Q: The target is ribosome-binding factor A from Gammaproteobacteria: MKMSKTIKKLNDRLVIAVEKLAVQAKEELPGFARLEHSVKFDLFPGSLLVSCYFETHDDLDKAKSSEKKYQKKLHNMLMKQGILLKEPTHNLKFYVQPKTEQSA

The starting binder is a nanobody, numbered sequentially along its chain: QVQLVESGGGSVQAGGSLRLSCAASGNIRSIKTMGWFRQGPGKEREGVASIRTSDGDAYYTDSVKGRFTISQDNAKNTIYLQMNSLKPEDTAMYFCAGQEIDGLLIYDPDFYDYWGRGTQVTVSS

Computed backbone of the complex, before any changes:
């Protein structure tokens, strides 16, 4: 189906929240690389996944204690925009940055 | 398509109560969020309350918290707005709205795809 006007506005709100979190993560979390998000709007809000990538496993290990803080930040940012996540701990996760393409 | 029909509006003195109903028909299984909006004289339409249809979780604008309750009866495909301790500033046309996206998007009426015609609530001092 084509993206509706409503889905476009919702996606714009998600992008804004992810960008704000990325600025905070860059300032606060050593080894932070980037945020990405994915969503299927027919399964929203549970399908929202914000992936926070770190350069190395050591960076991730040191940042892990902040994962719940960032889950709360995302939840609060979205609630101020009228979006209520159902299980916020499932909507944001920390990872090590993936390698390019499959090694074969 | 989804059709929404409001009822229960009317005139009441300040301090009184009204219960609005919004009956949904058509492809109602696709609706994941429903809510109430209102528009007072000379004002923009504003969100009042919303409900997640899957579990009944609800959200309210600050000005109505503690006085208004949104609820649903899935057997009747109907949501309600119980309005208690009404004030003259609650005077408005009240609209039922729905959307196919799960989430509580009460701040921007452009997030809602389906609308009723509205029912008038008038609160006199």
């Amino acid at each position: 189906m084509k993206m509706s006007k409503t889905i476009k506005k919702l996606n714009d709100r998600l992008v804004i929240a992810v960008e704000k979190l990325a600025v905070q993560a860059k300032e606060e979390l050593p080894g932070f690389a980037r945020l990405e998000h994915s969503v299927k709007f027919d399964l929203f809000p549970g399908s929202l996944l914000v992936s926070c990538y770190f350069e190395t496993h050591d960076d991730l290990d040191k940042a892990k204690s902040s994962e719940k803080k960032y889950q709360k930040k995302l939840h609060n940012m979205l609630m101020k925009q009228g979006i209520l996540l159902k299980e916020p701990t499932h909507n944001l996760k920390f990872y090590v940055q993936p390698k390019t393409e499959q090694s074969a | 398509q989804v059709q929404l029909v409001e009822s229960g509006g009317g005139s009441v003195q300040a301090g009184g109560s009204l219960r609005l109903s919004c009956a949904a028909s058509g492809n109602i299984r696709s609706i994941k969020t429903m809510g109430w909006f209102r528009q007072g004289p000379g004002k923009e339409r504003e969100g009042v309350a919303s409900i997640r249809t899957s579990d009944g979780d609800a959200y309210y604008t600050d000005s109505v918290k503690g006085r208004f309750t949104i609820s649903q009866d899935n057997a009747k495909n109907t949501i309600y707005l119980q309005m208690n301790s009404l004030k003259p500033e609650d005077t408005a046309m009240y609209f039922c709205a729905g959307q196919e996206i799960d989430g509580l998007l009460i701040y921007d009426p452009d997030f809602y795809d389906y609308w009723g015609r509205g029912t008038q609530v008038t609160v006199s001092s």

All structures and outcomes here are computed predictions, not laboratory measurements. In the first round, what do I101Y, D108F and F111W do in the binder's CDR3 loop?

A: The variant is predicted to bind more weakly than the start, which stays the running best. Originally, I101 rests against target T6 and L10, F111 against target T6, K9, L10 and R13, and D108 forms salt bridges with target K9 and R13. Losing that charge while adding bulk may hurt, but the variant cannot be placed reliably, so its contacts are unknown.

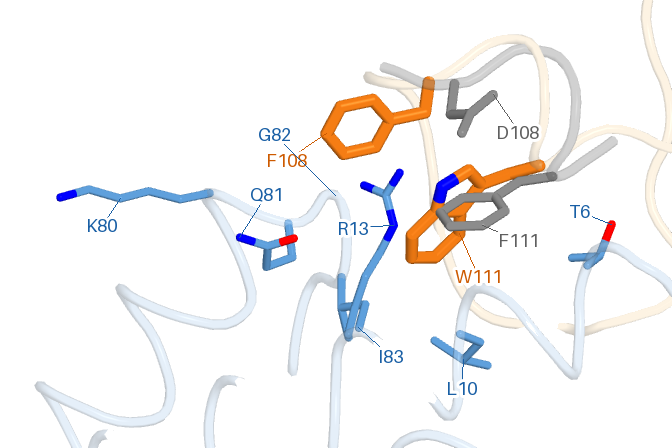
F111W and D108F near target T6, L10, R13 and I83, with old side chains gray, new ones orange and target residues blue. Throughout, dashed lines are the polar contacts of just the one model drawn; only those that persist from model to model count as bonds in the text.

Q: What about L105I with D110T, also in CDR3?

A: The pair scores about level with the start and is not kept. I105 still touches target G82 but lacks leucine's backbone hydrogen bond to it and its contact with target I83. T110 only grazes target K9, where D110 makes a salt bridge. Those interactions seem dispensable in this setting.

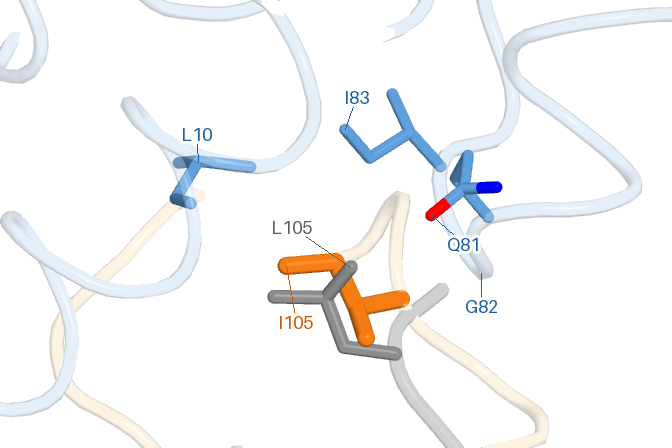
L105I beside target Q81, G82 and I83.

Q: How does Y107I fare alone?

A: Predicted binding is essentially unchanged, so the start stays. Tyrosine lies against target G82, while isoleucine finds no lasting contact. Binder Y59 now meets that glycine and binder I106 hydrogen-bonds to its backbone, which may compensate, though binder K32 loses its hydrogen bond to the backbone of target D42.

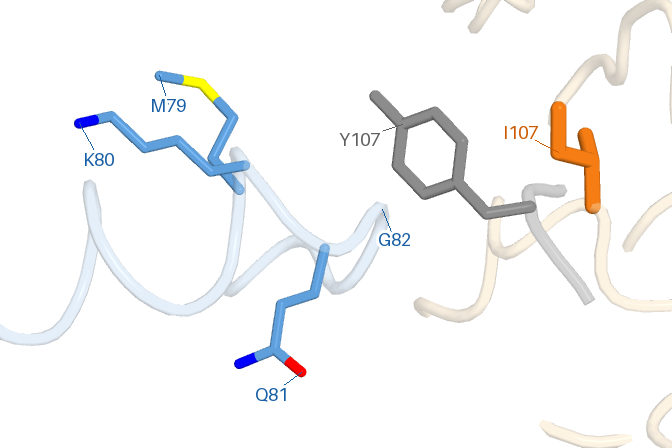
Y107I near target M79, K80, Q81 and G82.

Q: And L104Y together with Y107F?

A: That scores below the start. L104 only brushes target G82, the residue Y107 leans on. The swaps put a large ring at 104 and remove a hydroxyl at 107, but without a dependable model of the complex, neither can be singled out.

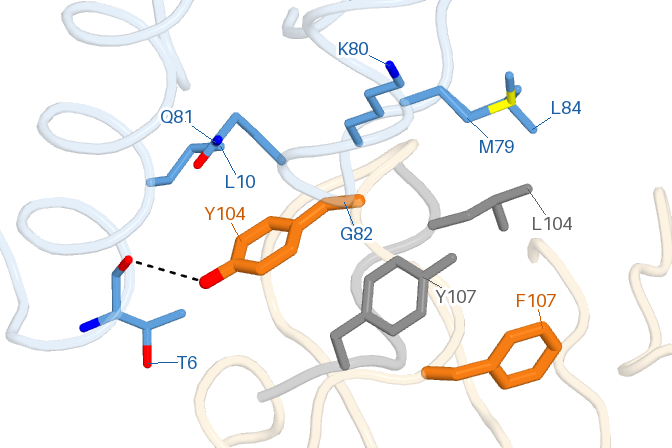
L104Y and Y107F near target Q81, G82 and L84.

Q: What happens with I101R and D102R?

A: The binder is predicted to bind more weakly. I101 normally sits against target T6 and L10, and D102 against target P45. Arginines might be unwelcome near a site rich in positive charge, although their actual placement is uncertain.

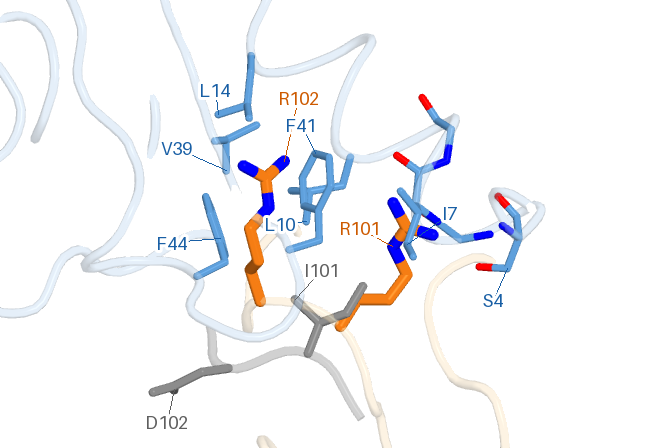
D102R and I101R overlaid on the earlier design's pose, near target T6, L10, F41 and F44.

Q: What does G103T do?

A: It scores below the running best. G103 makes only glancing contact with target P45, and the threonine variant has no trustworthy pose. The loop may need glycine's small size or backbone freedom here.

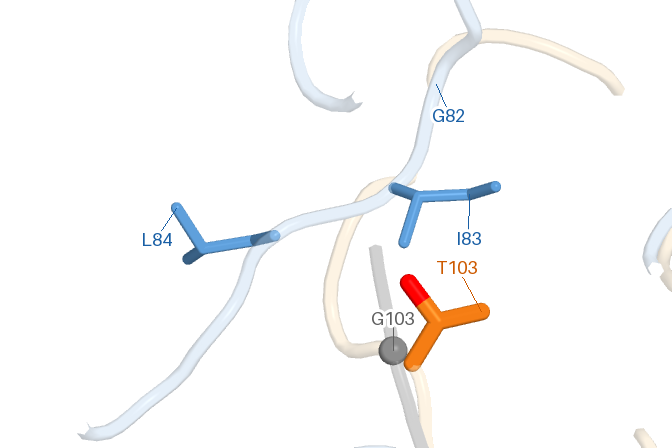
G103T beside target G82, I83 and L84.

Q: This round combines D55N in CDR2 with I101R and F111I. How does it compare?

A: It scores about the same as the start and is not carried forward. N55 loses the salt bridge to target K86, R101 has no stable partner, and I111 only skims target T6, giving up phenylalanine's broad contact. The binder shifts, bringing its R52, Y59 and L104 against target L84, M79 and F44 respectively, while its K32, D102 and D110 lose contacts. The gains apparently balance the losses.

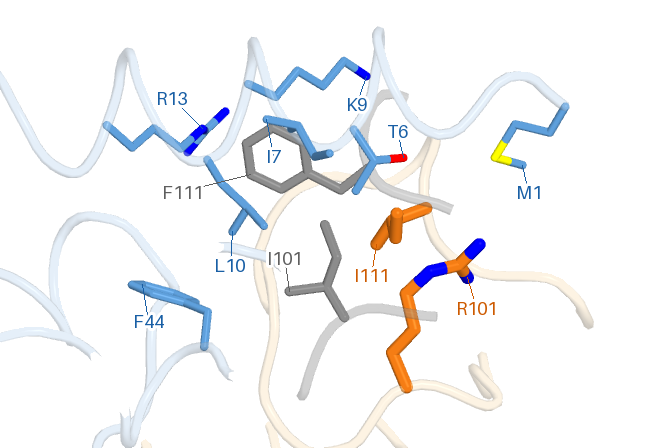
F111I and I101R near target T6, K9, L10, R13 and F44.

Q: What about I101K with Y107A?

A: Weaker binding is predicted. Lysine puts a charge where isoleucine meets target T6 and L10, and alanine removes the ring lying on target G82. Either could matter, and no clear bound arrangement emerges.

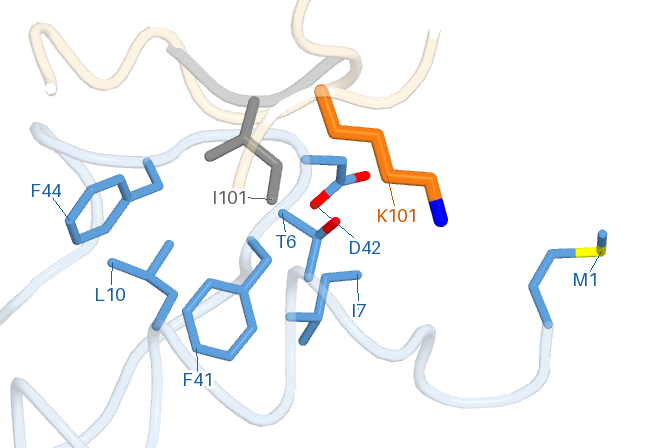
I101K superimposed on the earlier design's pose, near target T6, I7 and L10.

Q: How do L104V, L105E and F111W do together?

A: This design is predicted to bind far more tightly and becomes the running best. W111 keeps phenylalanine's contacts with target T6, K9 and L10 but trades target R13 for I83, so the larger ring plausibly bridges the target's first helix and a neighbouring loop. E105 retains the backbone hydrogen bond and packing with target G82, though not the contact with target I83. V104 lightly touches target G82, I83 and L84.

Binder D113 gains packing against target T6 and a hydrogen bond to its backbone, while the salt bridges from binder D108 to target R13 and binder D110 to target K9 disappear. No single swap can take the credit.

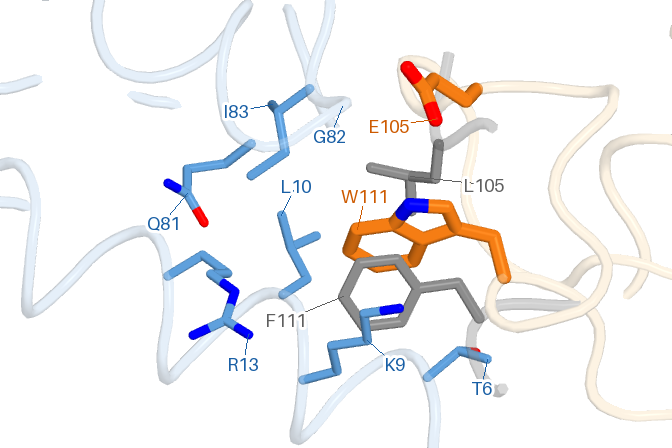
F111W and L105E with target T6, K9, L10, G82 and I83.

Q: From that design, what do E100K and E105L give?

A: They score far below the running best, with no reliable pose. E100 hydrogen-bonds to target S4, and E105 holds target G82. Leucine makes the same backbone bond in the starting design, so the shift toward positive charge near a lysine-rich site is a plausible cause.

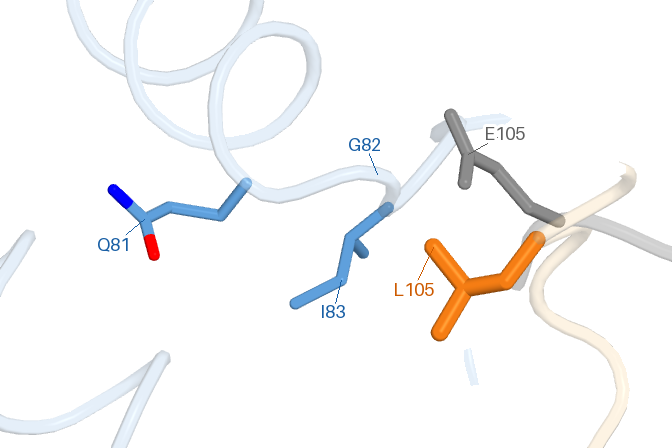
E105L beside target Q81, G82 and I83.

Q: And E105Y with Y112L?

A: The variant is predicted to bind much more weakly. Tyrosine replaces the acidic side chain beside target G82, and leucine replaces a ring that only grazes target T6. The new contacts cannot be resolved, leaving the cause open.

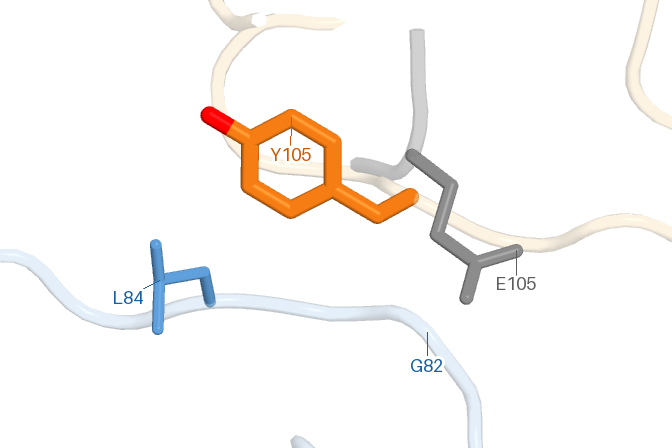
E105Y near target G82 and L84.

Q: What does I101M do by itself?

A: It scores below the running best. Isoleucine contacts target T6, I7 and L10, whereas methionine lets go of T6 and reaches target F44. Both are hydrophobic, so the branched shape may simply fit this version of the loop better.

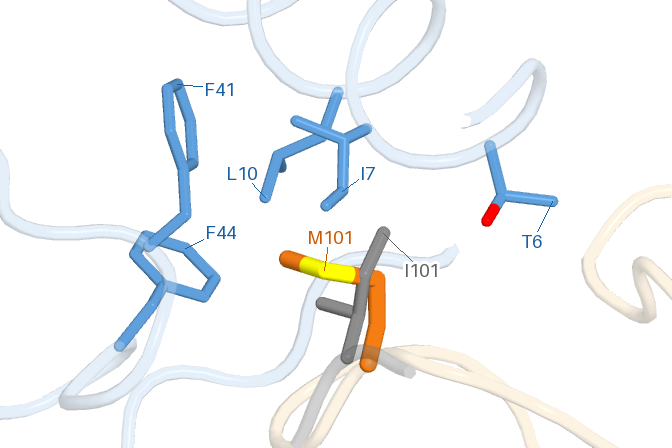
I101M among target T6, I7, L10, F41 and F44.

Q: How about R52M in CDR2 with D102W?

A: Predicted binding is far weaker. M52 removes a positive charge close to target K86 but makes no lasting contact. W102 merely brushes target F44, giving up aspartate's salt bridge with target K86 and its fit against target P45. Binder K32 also loses its hydrogen bond to target D42. These losses probably outweigh any relief from repulsion.

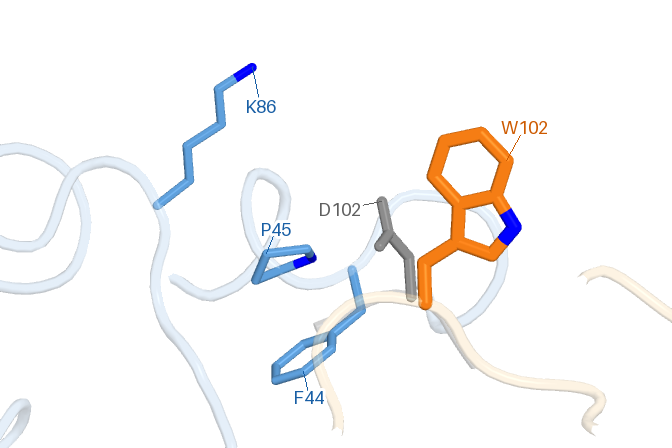
D102W near target F44, P45 and K86.

Q: What comes of E100V, I101N and V104T?

A: Together they score far below the running best, and the binder's position becomes uncertain. Valine's side chain cannot hydrogen-bond to target S4, asparagine brings a polar group to target I7 and L10, and threonine adds a hydroxyl near target I83. Lost hydrophobic contact at 101 is one possible explanation.

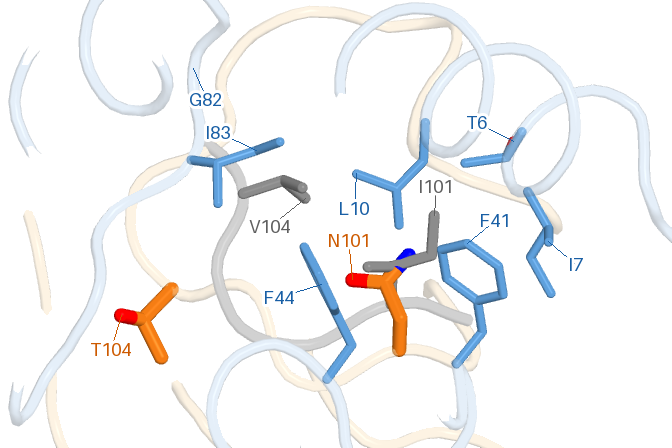
I101N and V104T near target T6, I7, L10, G82 and I83.

Q: And G103E?

A: It is predicted to bind much more weakly, with no dependable pose. In the running best, G103 makes a backbone-to-backbone hydrogen bond with target L84. As with threonine earlier, adding a side chain may crowd or distort the loop.

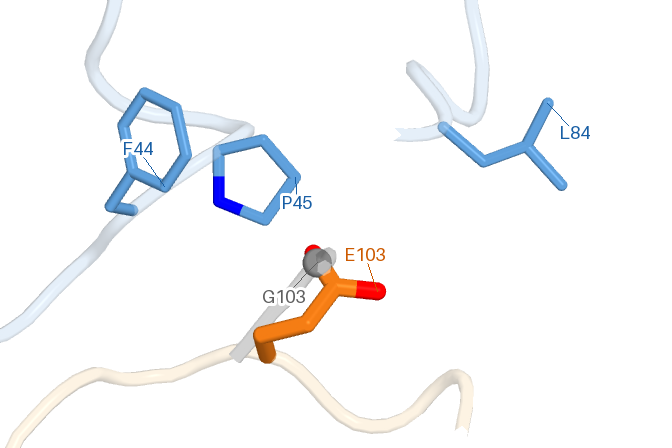
G103E beside target F44, P45 and L84.

Q: What does E100P do?

A: It scores above the running best and takes its place. The hydrogen bond to target S4 gives way to proline resting against target I7. That nonpolar contact may be worth more, and proline could also stiffen CDR3 in a useful shape.

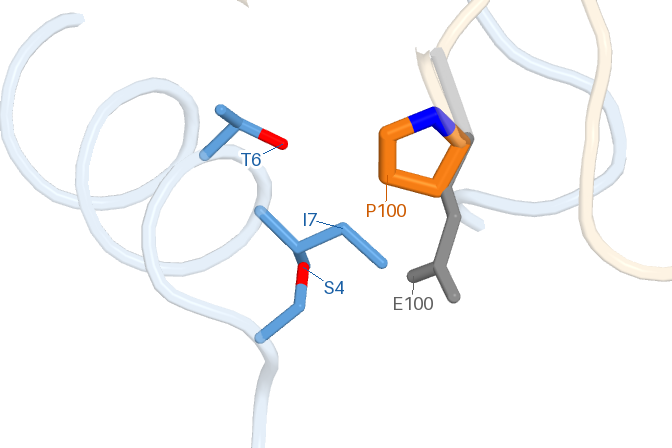
E100P with target S4, T6 and I7.

Q: With proline in place, what about E105H and W111E?

A: Much weaker binding is predicted, and the complex is poorly defined. W111 here lies against target K9, L10, R13 and I83, and glutamate seems a poor substitute for its broad ring despite the nearby positive charges. Histidine also removes the acid beside target G82, so the blame may be shared.

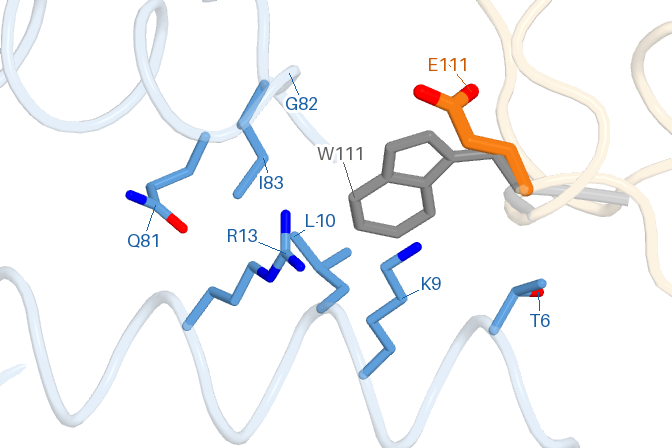
W111E laid over the earlier design's pose, near target K9, L10, R13 and I83.

Q: How does I101M fare when paired with Y107F?

A: The pair is predicted to bind more tightly and becomes the running best. M101 touches target T6 and I7 but drops isoleucine's contact with target L10. Neither ring at 107 holds a steady contact, and binder K32 loses its hydrogen bond to target D42, so the contacts do not explain the gain. Since I101M alone scores lower in the earlier setting, P100 or F107 may make the difference.

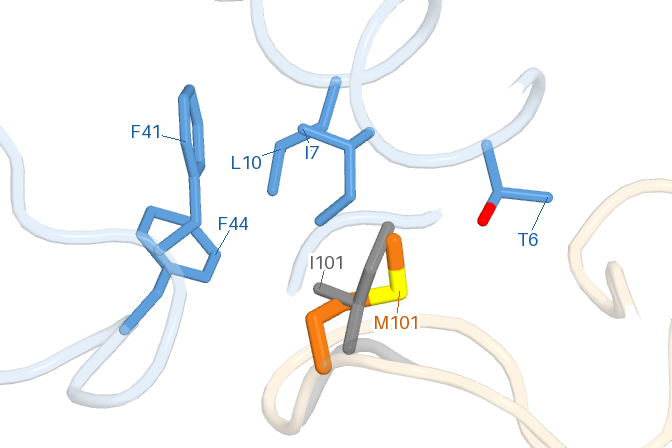
I101M near target T6, I7, L10, F41 and F44.

Q: What about W111L with D113Q?

A: That scores far below the running best and cannot be placed with confidence. W111 spans target T6, K9, L10 and I83, while D113 hydrogen-bonds to target S4 and T6. Leucine is probably too small for that span, and the longer, neutral glutamine may misalign those bonds.

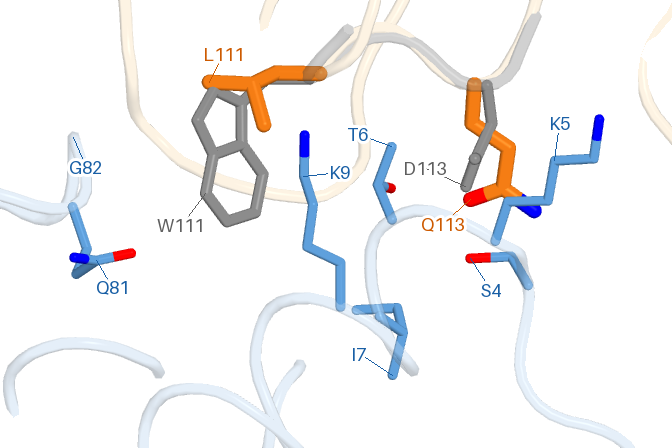
W111L and D113Q overlaid on the earlier design's pose, near target S4, T6 and K9.

Q: Which design is best overall?

A: The one carrying E100P, I101M, L104V, L105E, Y107F and F111W, all in CDR3. It is predicted to bind far more tightly than the start, with a confidently modelled interface. Its sequence is: QVQLVESGGGSVQAGGSLRLSCAASGNIRSIKTMGWFRQGPGKEREGVASIRTSDGDAYYTDSVKGRFTISQDNAKNTIYLQMNSLKPEDTAMYFCAGQPMDGVEIFDPDWYDYWGRGTQVTVSS

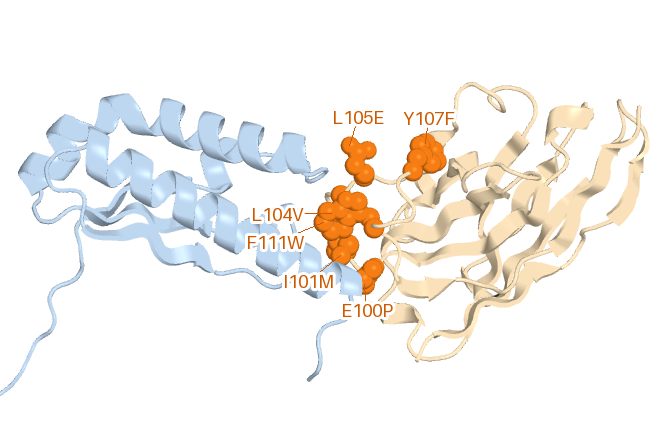
The whole final complex, with the target pale blue, the binder pale orange and side chains that differ from the start as orange spheres.

Q: What does this target want from a binder?

A: The predictions favor a CDR3 that grips both the target's first helix and its loop from G82 to K86. Against the helix, they favor proline at binder position 100, a hydrophobic side chain at 101, tryptophan at 111 reaching across to target I83, and aspartate at 113 bonding to target S4 and T6. Along the loop, they favor aspartate at 102 for target K86, glycine at 103 for the backbone of target L84, and glutamate at 105, whose backbone pairs with target G82.

They disfavor side chains at 103, replacing W111 with something smaller, and generally adding positive charge to CDR3 or polarity at 101. Many of these preferences rest on combined swaps, and the choice between isoleucine and methionine at 101 appears to depend on the rest of the loop.